# Tuning a nanobody against a four helix bundle protein

Target, a four helix bundle protein from Bacteroidota (possibly one domain of it): MKGSENIIVKLTFDFALEIINYCETLEANKRFVIANQLLKSGTSIGTNVREAQNAESKKDFIHKFKIAAKEIEETIYWLDLCHFSKSYPDCSHLKTQIQPITKIIKI

Starting nanobody: EVQLLESGGGLVQPGGSLRLSCAASGRTSSIAVMGWFRQAPGKGREFVATIFIEYGYPYYGDSVKGRFTISRDNSKNTAYLQMNSLRAEDTAVYYCAAVTEDDLEELLYNEFPYWGQGTQVTVSS

Here is the predicted structure of the unmutated complex.
């Protein structure tokens, strides 16, 4: 898989896969609106990290990671809503998985 | 400064198991990530596994996923790599690597600032 040689690229790609799986569970439970929002923000972290690998300047590189950081904050918000909402499927593994990603990207 | 010392390498038959250890010394309280890389003869250095020390979150390279397990013992400042179902293609020098909290930005560039000397793992009949 091209673009997955970097540890942060691999971490964000695997997170995106788990987001997809969780969002499919949300859709199975008729939570379509939250699923759509979480899918967009959760997978956008990895797309911006991948775009940064092709940056042609340090300024562009930093900009892409700043966008990824914004997507992280939005994703955490949606996960918190899922976590504190009664009858939503458990998302604790996603809340754990995003922590190392957050620590690396929000430098 | 952080210093890393690997142990546990050796000769093993295909299908066998080995457990590698990486003991950290120096400013160990600042270590954020520990991991393992390997280099086979004539090949580049390959990512094997990492673990985030605070959360215990592991991550694995595709070629070892399901066969290798990384863990840590924070009281001993040591990371372990349990290698099961070993194959000939696992033959390599295995290097421990680390990133401190102050150096986390190096991971944006896929860089680990601290490395051990390596331990040889040979899988042969």
């Amino acid at each position: 898989m091209k673009g997955s040689e970097n540890i942060i690229v691999k971490l964000t790609f695997d997170f995106a896969l788990e987001i997809i799986n969780y969002c499919e569970t949300l859709e199975a439970n008729k939570r379509f609106v939250i699923a759509n929002q979480l899918l967009k923000s959760g997978t956008s972290i990895g797309t911006n990290v991948r775009e940064a690998q092709n940056a042609e300047s340090k300024k562009d590189f930093i900009h892409k990671f700043k966008i990824a950081a914004k997507e992280i904050e939005e994703t955490i918000y949606w996960l918190d809503l899922c976590h504190f909402s009664k009858s939503y499927p458990d998302c604790s593994h996603l809340k754990t998985q995003i922590q190392p990603i957050t620590k690396i990207i929000k430098i | 400064e952080v210093q890393l010392l690997e142990s546990g390498g050796g000769l093993v038959q295909p299908g066998g198991s080995l457990r590698l250890s990486c003991a950290a010394s120096g400013r160990t309280s600042s270590i954020a990530v520990m991991g393992w890389f390997r280099q086979a003869p004539g090949k580049g250095r390959e990512f094997v596994a990492t673990i985030f020390i605070e959360y215990g979150y592991p991550y694995y390279g595709d070629s070892v996923k399901g066969r290798f397990t990384i863990s840590r013992d924070n009281s001993k400042n040591t990371a372990y790599l349990q290698m099961n179902s070993l194959r000939a293609e696992d033959t390599a020098v295995y290097y421990c690597a680390a990133v401190t909290e102050d150096d986390l930005e190096e991971l944006l560039y896929n860089e680990f600032p601290y490395w051990g000397q390596g331990t040889q793992v040979t899988v042969s009949s």

The site is mostly helical and brings together three stretches of the target: Asn6 to Asp14 near the N terminus, Phe61 and Phe65 in the middle, and Thr96 to Ile107 at the C terminus. The nanobody's CDR2 lies across target Leu11, Pro100 and Ile104, while CDR3 reaches the two phenylalanines. Binder Glu54 and Glu101 both form salt bridges with target Lys103.

All structures and binding effects here are predicted by computation, not measured in a lab. Residues are numbered sequentially along each chain, without an antibody numbering scheme.

## CDR3 at the target's aromatic patch

The first mutant, Y109K, changes a CDR3 tyrosine that rests against target Phe61. Predicted affinity falls, so the starting design stays. The lysine mutant cannot be placed reliably on the target, leaving no new contacts to read. A flexible, charged side chain is probably a poorer partner for Phe61 than another ring.

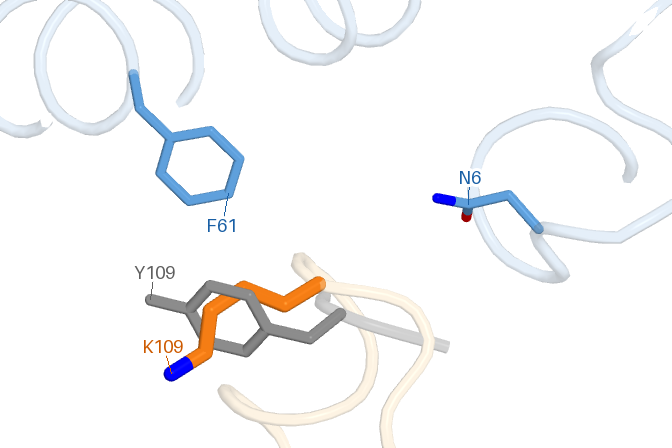
Y109K beside target Asn6 and Phe61, with the old side chain in gray, the new one in orange and target residues in blue. The close-ups each come from a single predicted structure, whose polar contacts are dashed; the discussion ignores those that don't recur across predictions.

Next door, L108W replaces a leucine that touches target Phe61, Phe65, Ile104 and Ile105. This mutant comes out far ahead in the prediction and becomes the best design so far. Tryptophan keeps those partners, reaches target Ile107 and hydrogen bonds to the backbone of Ile104. Its broad ring and NH donor seem to suit the patch well enough to outweigh a lost hydrogen bond between binder Tyr57 and target Gln97.

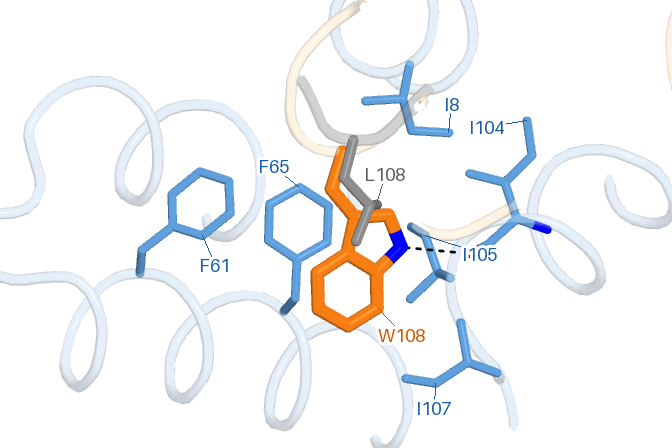
L108W among target Phe61, Phe65, Ile104, Ile105 and Ile107.

## Around target Ile7 and Ile104

In CDR2, F52Y adds a hydroxyl to a ring lying on target Pro100 and Ile104. It ranks worse than the L108W design and is dropped. Tyrosine keeps both contacts and adds target Lys103, but binder Tyr59 loses its hydrogen bond to target Asp14, and target Ile7 trades binder Phe47 and Phe112 for Thr50 and Leu107. Accommodating the hydroxyl may shift the wider interface.

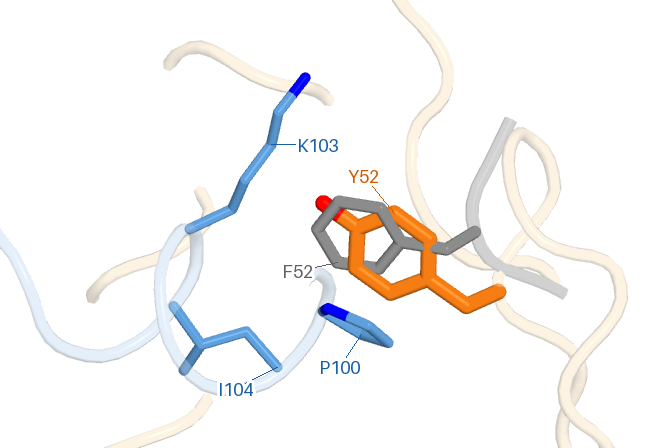
F52Y with target Pro100, Lys103 and Ile104.

N110T alters a CDR3 asparagine that touches target Asn6 and hydrogen bonds to the backbone of target Ile7. The modelled interaction gets much weaker, and no dependable binding arrangement emerges. Threonine branches close to the backbone, which may crowd this spot or disturb the loop.

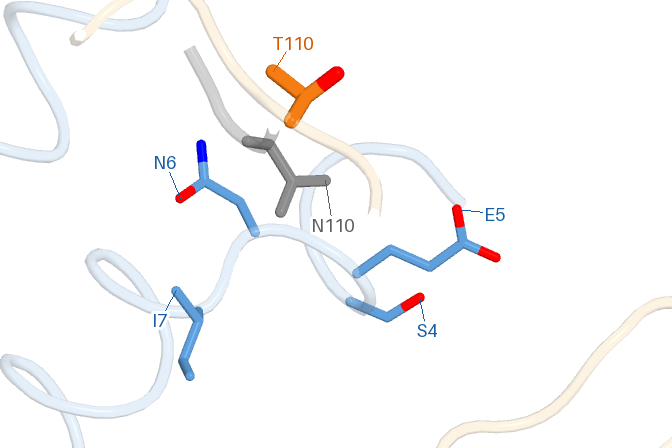
N110T near target Ser4, Glu5, Asn6 and Ile7.

L107Y swaps out the CDR3 leucine that sits against target Ile104. Predicted affinity falls sharply. The complex is too uncertain to show new contacts, but a long, rigid ring with a polar tip may not fit where leucine does.

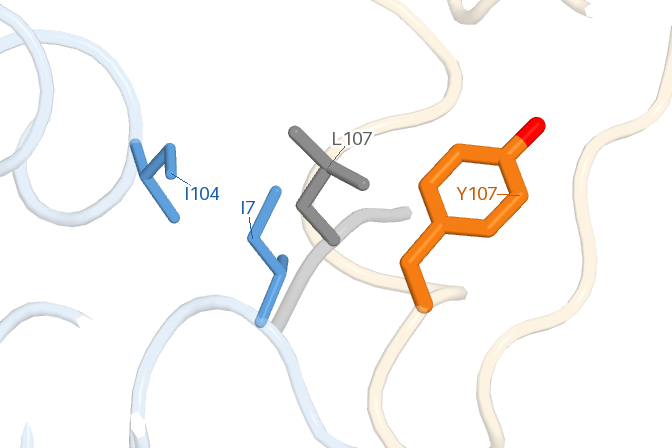
L107Y with target Ile7 and Ile104.

Back at binder Asn110, N110L puts a similarly sized hydrophobic group in place of the amide that meets target Asn6 and the Ile7 backbone. The mutant ranks far worse, so L108W remains the only mutation kept. There is no trustworthy placement to inspect, though leucine may sit badly so close to polar backbone atoms.

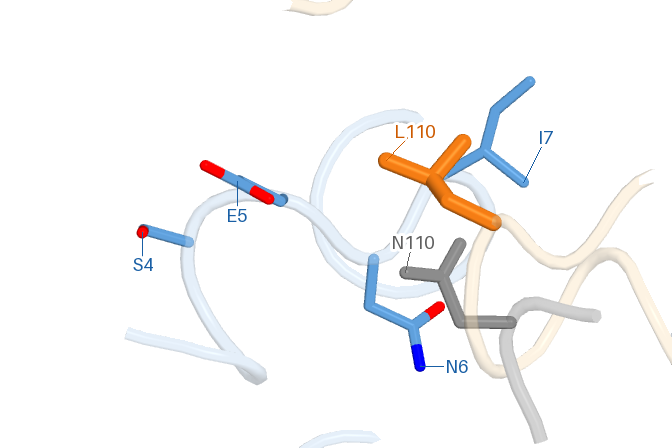
N110L alongside target Ser4 through Ile7.

## The target's N-terminal stretch

F112W enlarges a CDR3 ring that contacts target Ile7. Predicted affinity rises, and the best design so far now carries L108W and F112W. Binder Trp112 makes a backbone-to-backbone hydrogen bond with target Met1, while binder Asn110 loses its bond to the Ile7 backbone. Since the new bond does not use the side chain, the larger ring may help by changing how the loop settles.

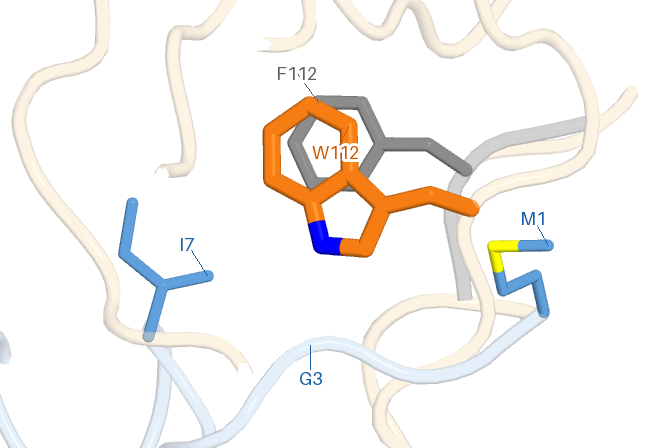
F112W with target Met1, Gly3 and Ile7.

Y59F removes the hydroxyl from a CDR2 tyrosine that touches target Ile7, Lys10, Leu11 and Asp14 and hydrogen bonds to Asp14. The ranking is essentially unchanged, and tyrosine is retained. Phenylalanine gives up the bond and the Ile7 contact but still covers the other residues, suggesting that the ring does most of the work.

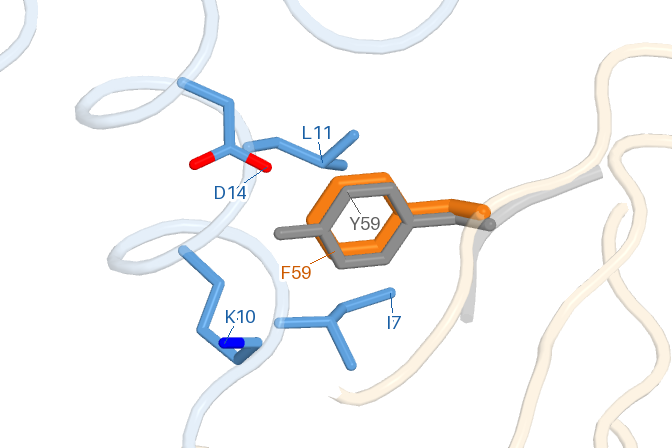
Y59F against target Ile7, Lys10, Leu11 and Asp14.

## The hydrophobic face and the loop beside it

W108I replaces the tryptophan that spans target Phe61, Phe65, Ile104, Ile105 and Ile107 and bonds to the Ile104 backbone. It comes out far behind in the prediction. Isoleucine keeps a backbone hydrogen bond to target Asn6 and still meets both phenylalanines and Ile104, but loses Ile105, Ile107 and the bond to Ile104. Binder Tyr59 also loses its bond to target Asp14. The side chain is probably too short for this patch.

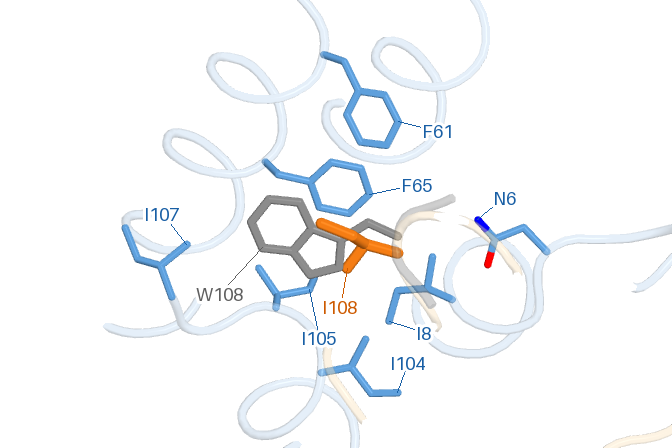
W108I with target Asn6, Phe61, Phe65, Ile104, Ile105 and Ile107.

F52Y is now made in the design with both tryptophans, where binder Phe52 touches target Leu11, Pro100 and Ile104. The modelled interaction gets much weaker. Tyrosine holds on to Pro100 alone, perhaps because the cost of burying its hydroxyl moves the ring off the hydrophobic surface.

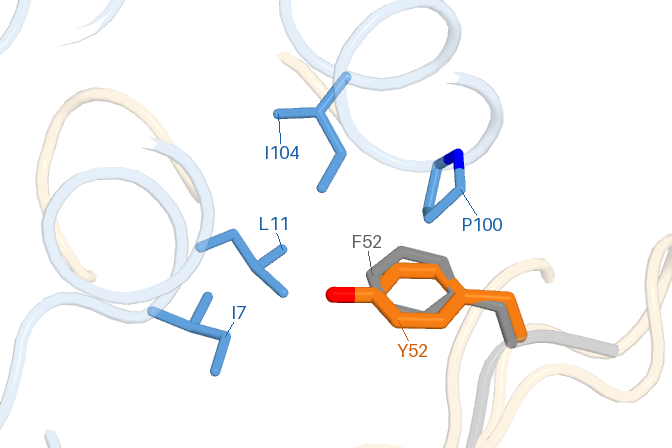
F52Y among target Ile7, Leu11, Pro100 and Ile104.

N110G removes the side chain of binder Asn110, which at this stage touches target Asn6 and hydrogen bonds to the backbone of target Gly3. This mutant ranks better, so N110G joins L108W and F112W in the best design so far. Glycine only grazes target Met1 and Asn6, but target Lys10 gains a contact with binder Phe47 and a backbone hydrogen bond from binder Tyr59. Extra room or backbone freedom may let the nanobody seat better. That would also fit the threonine and leucine results, although those mutants lack F112W.

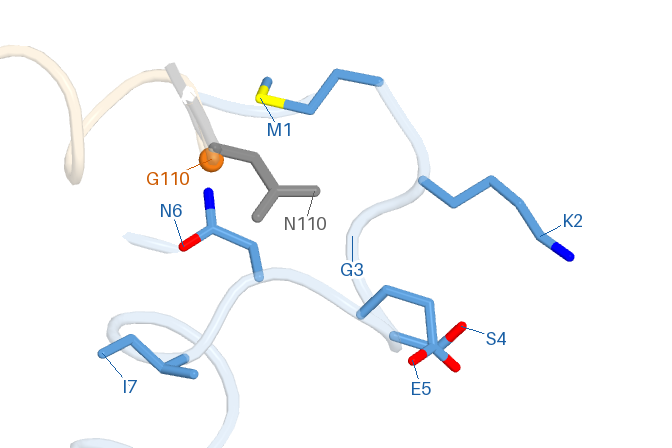
N110G beside target Met1 through Ile7.

## CDR2 along the C-terminal helix

With Gly110 in the binder, F52Y again changes the ring that meets target Leu11, Pro100 and Ile104. Predicted affinity falls. Tyrosine touches target Pro100 and Lys103 instead, and binder Tyr59 loses its bond to the target Lys10 backbone, though binder Phe47 picks up target Glu5. Tyrosine trails in three backgrounds, which suggests that this position prefers a fully nonpolar ring.

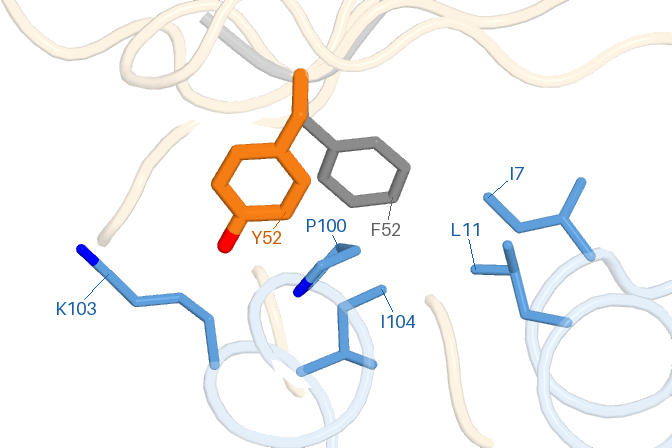
F52Y with target Ile7, Leu11, Pro100, Lys103 and Ile104.

Y57K replaces a CDR2 tyrosine lying along target Thr96, Gln97 and Pro100. The prediction puts this mutant behind. Lysine finds no lasting contact, and binder Tyr59 loses both its hold on target Asp14 and its bond to the Lys10 backbone. The ring at binder position 57 may therefore steady neighboring parts of CDR2 as well as covering the helix.

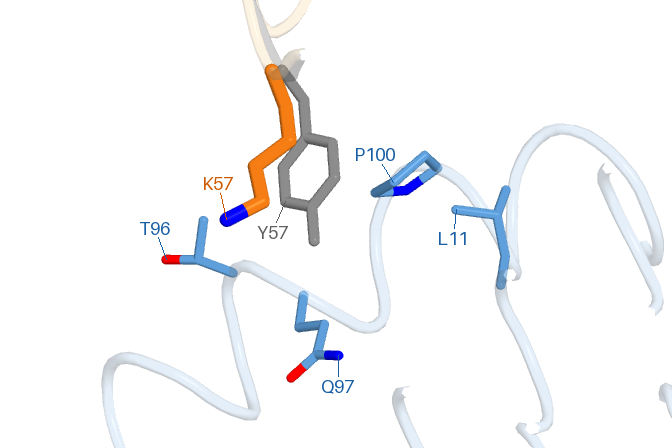
Y57K near target Leu11, Thr96, Gln97 and Pro100.

## The hydrophobic side chains of CDR3

L107N puts a polar amide where the binder's leucine bridges target Ile7 and Ile104. It ranks far worse, with no reliable bound structure. Asparagine is close to leucine in size, so polarity is the likely problem. Together with L107Y, this points to a need for a medium-sized, nonpolar side chain.

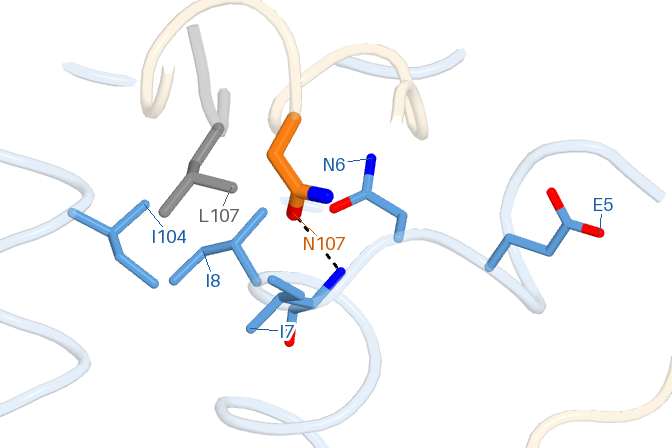
L107N with target Asn6, Ile7, Ile8 and Ile104.

W108G strips away the ring that covers target Phe61, Phe65 and the C-terminal isoleucines. Predicted affinity falls steeply, and the nanobody's position becomes uncertain. Glycine presumably leaves the patch uncovered and may also loosen the loop.

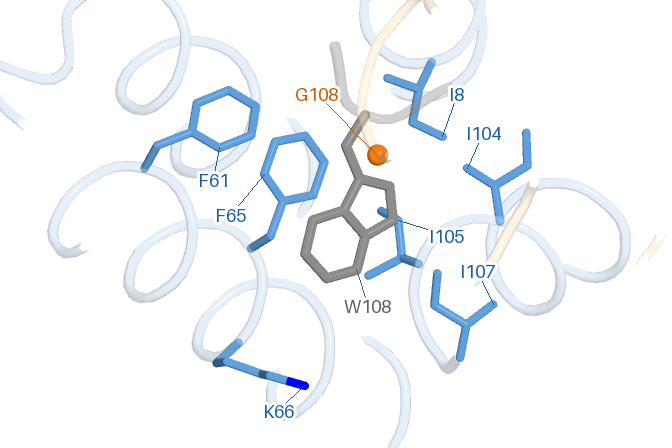
W108G laid onto the earlier design's pose, with target Phe61, Phe65, Ile104, Ile105 and Ile107.

W108L restores the starting leucine in place of that same tryptophan, with its broad packing and its bond to the target Ile104 backbone. The modelled interaction gets far weaker. Leucine retains target Phe61, Phe65, Ile104 and Ile105 but loses Ile107 and that bond. Target Ile7 also exchanges binder Trp112 for Tyr59. Tryptophan's reach and donor apparently still matter alongside the later mutations, though these mutants do not separate the two effects.

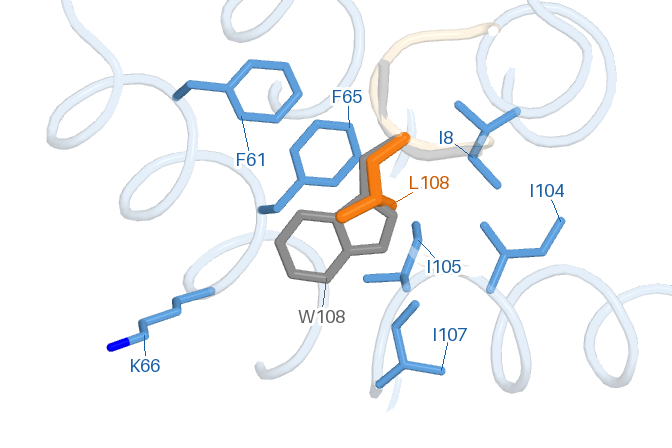
W108L among target Phe61, Phe65, Ile104, Ile105 and Ile107.

W112L shrinks binder Trp112, which rests on target Ile7 in the best design so far. It comes out behind in the prediction, and tryptophan stays. Leucine only brushes Ile7, so a large ring is probably needed to span the gap.

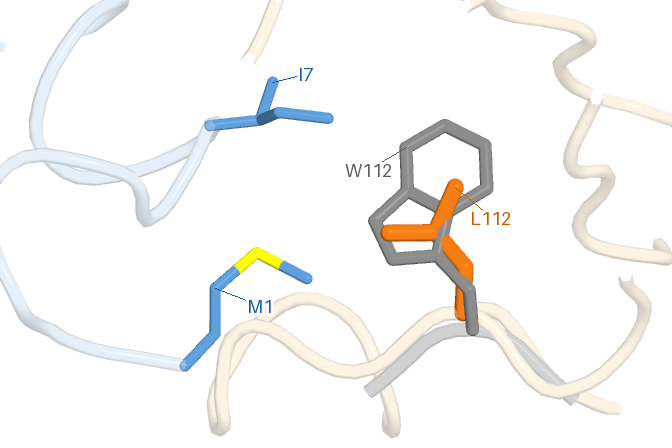
W112L with target Met1 and Ile7.

## What the target wants from a binder

The best design overall carries L108W, N110G and F112W. It ranks far better than the starting nanobody, and its interface is predicted with confidence.

Final nanobody: EVQLLESGGGLVQPGGSLRLSCAASGRTSSIAVMGWFRQAPGKGREFVATIFIEYGYPYYGDSVKGRFTISRDNSKNTAYLQMNSLRAEDTAVYYCAAVTEDDLEELWYGEWPYWGQGTQVTVSS

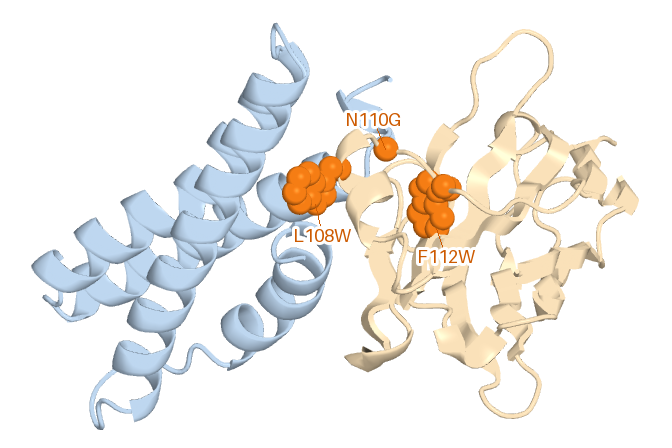
The final complex, with the target in pale blue, the binder in pale orange and side chains that differ from the start as orange spheres.

The predictions favor broad hydrophobic coverage from CDR3. The clearest preference is for tryptophan at binder position 108, covering target Phe61, Phe65 and the C-terminal isoleucines while bonding to the Ile104 backbone. Around it, they favor binder Leu107 between target Ile7 and Ile104, a ring at 109 against target Phe61, glycine at 110 beside the target's N terminus, and tryptophan at 112 on target Ile7.

In CDR2, they favor nonpolar Phe52 on target Leu11, Pro100 and Ile104, Tyr57 along the C-terminal helix, and a ring at 59, where the hydroxyl appears optional. The salt bridges from binder Glu54 and Glu101 to target Lys103 persist, but no mutant tests their value.

The changes to avoid in the binder, according to the predictions, are smaller side chains at 108 or 112, tyrosine at 52, lysine at 57 or 109, tyrosine or asparagine at 107, and threonine or leucine at 110.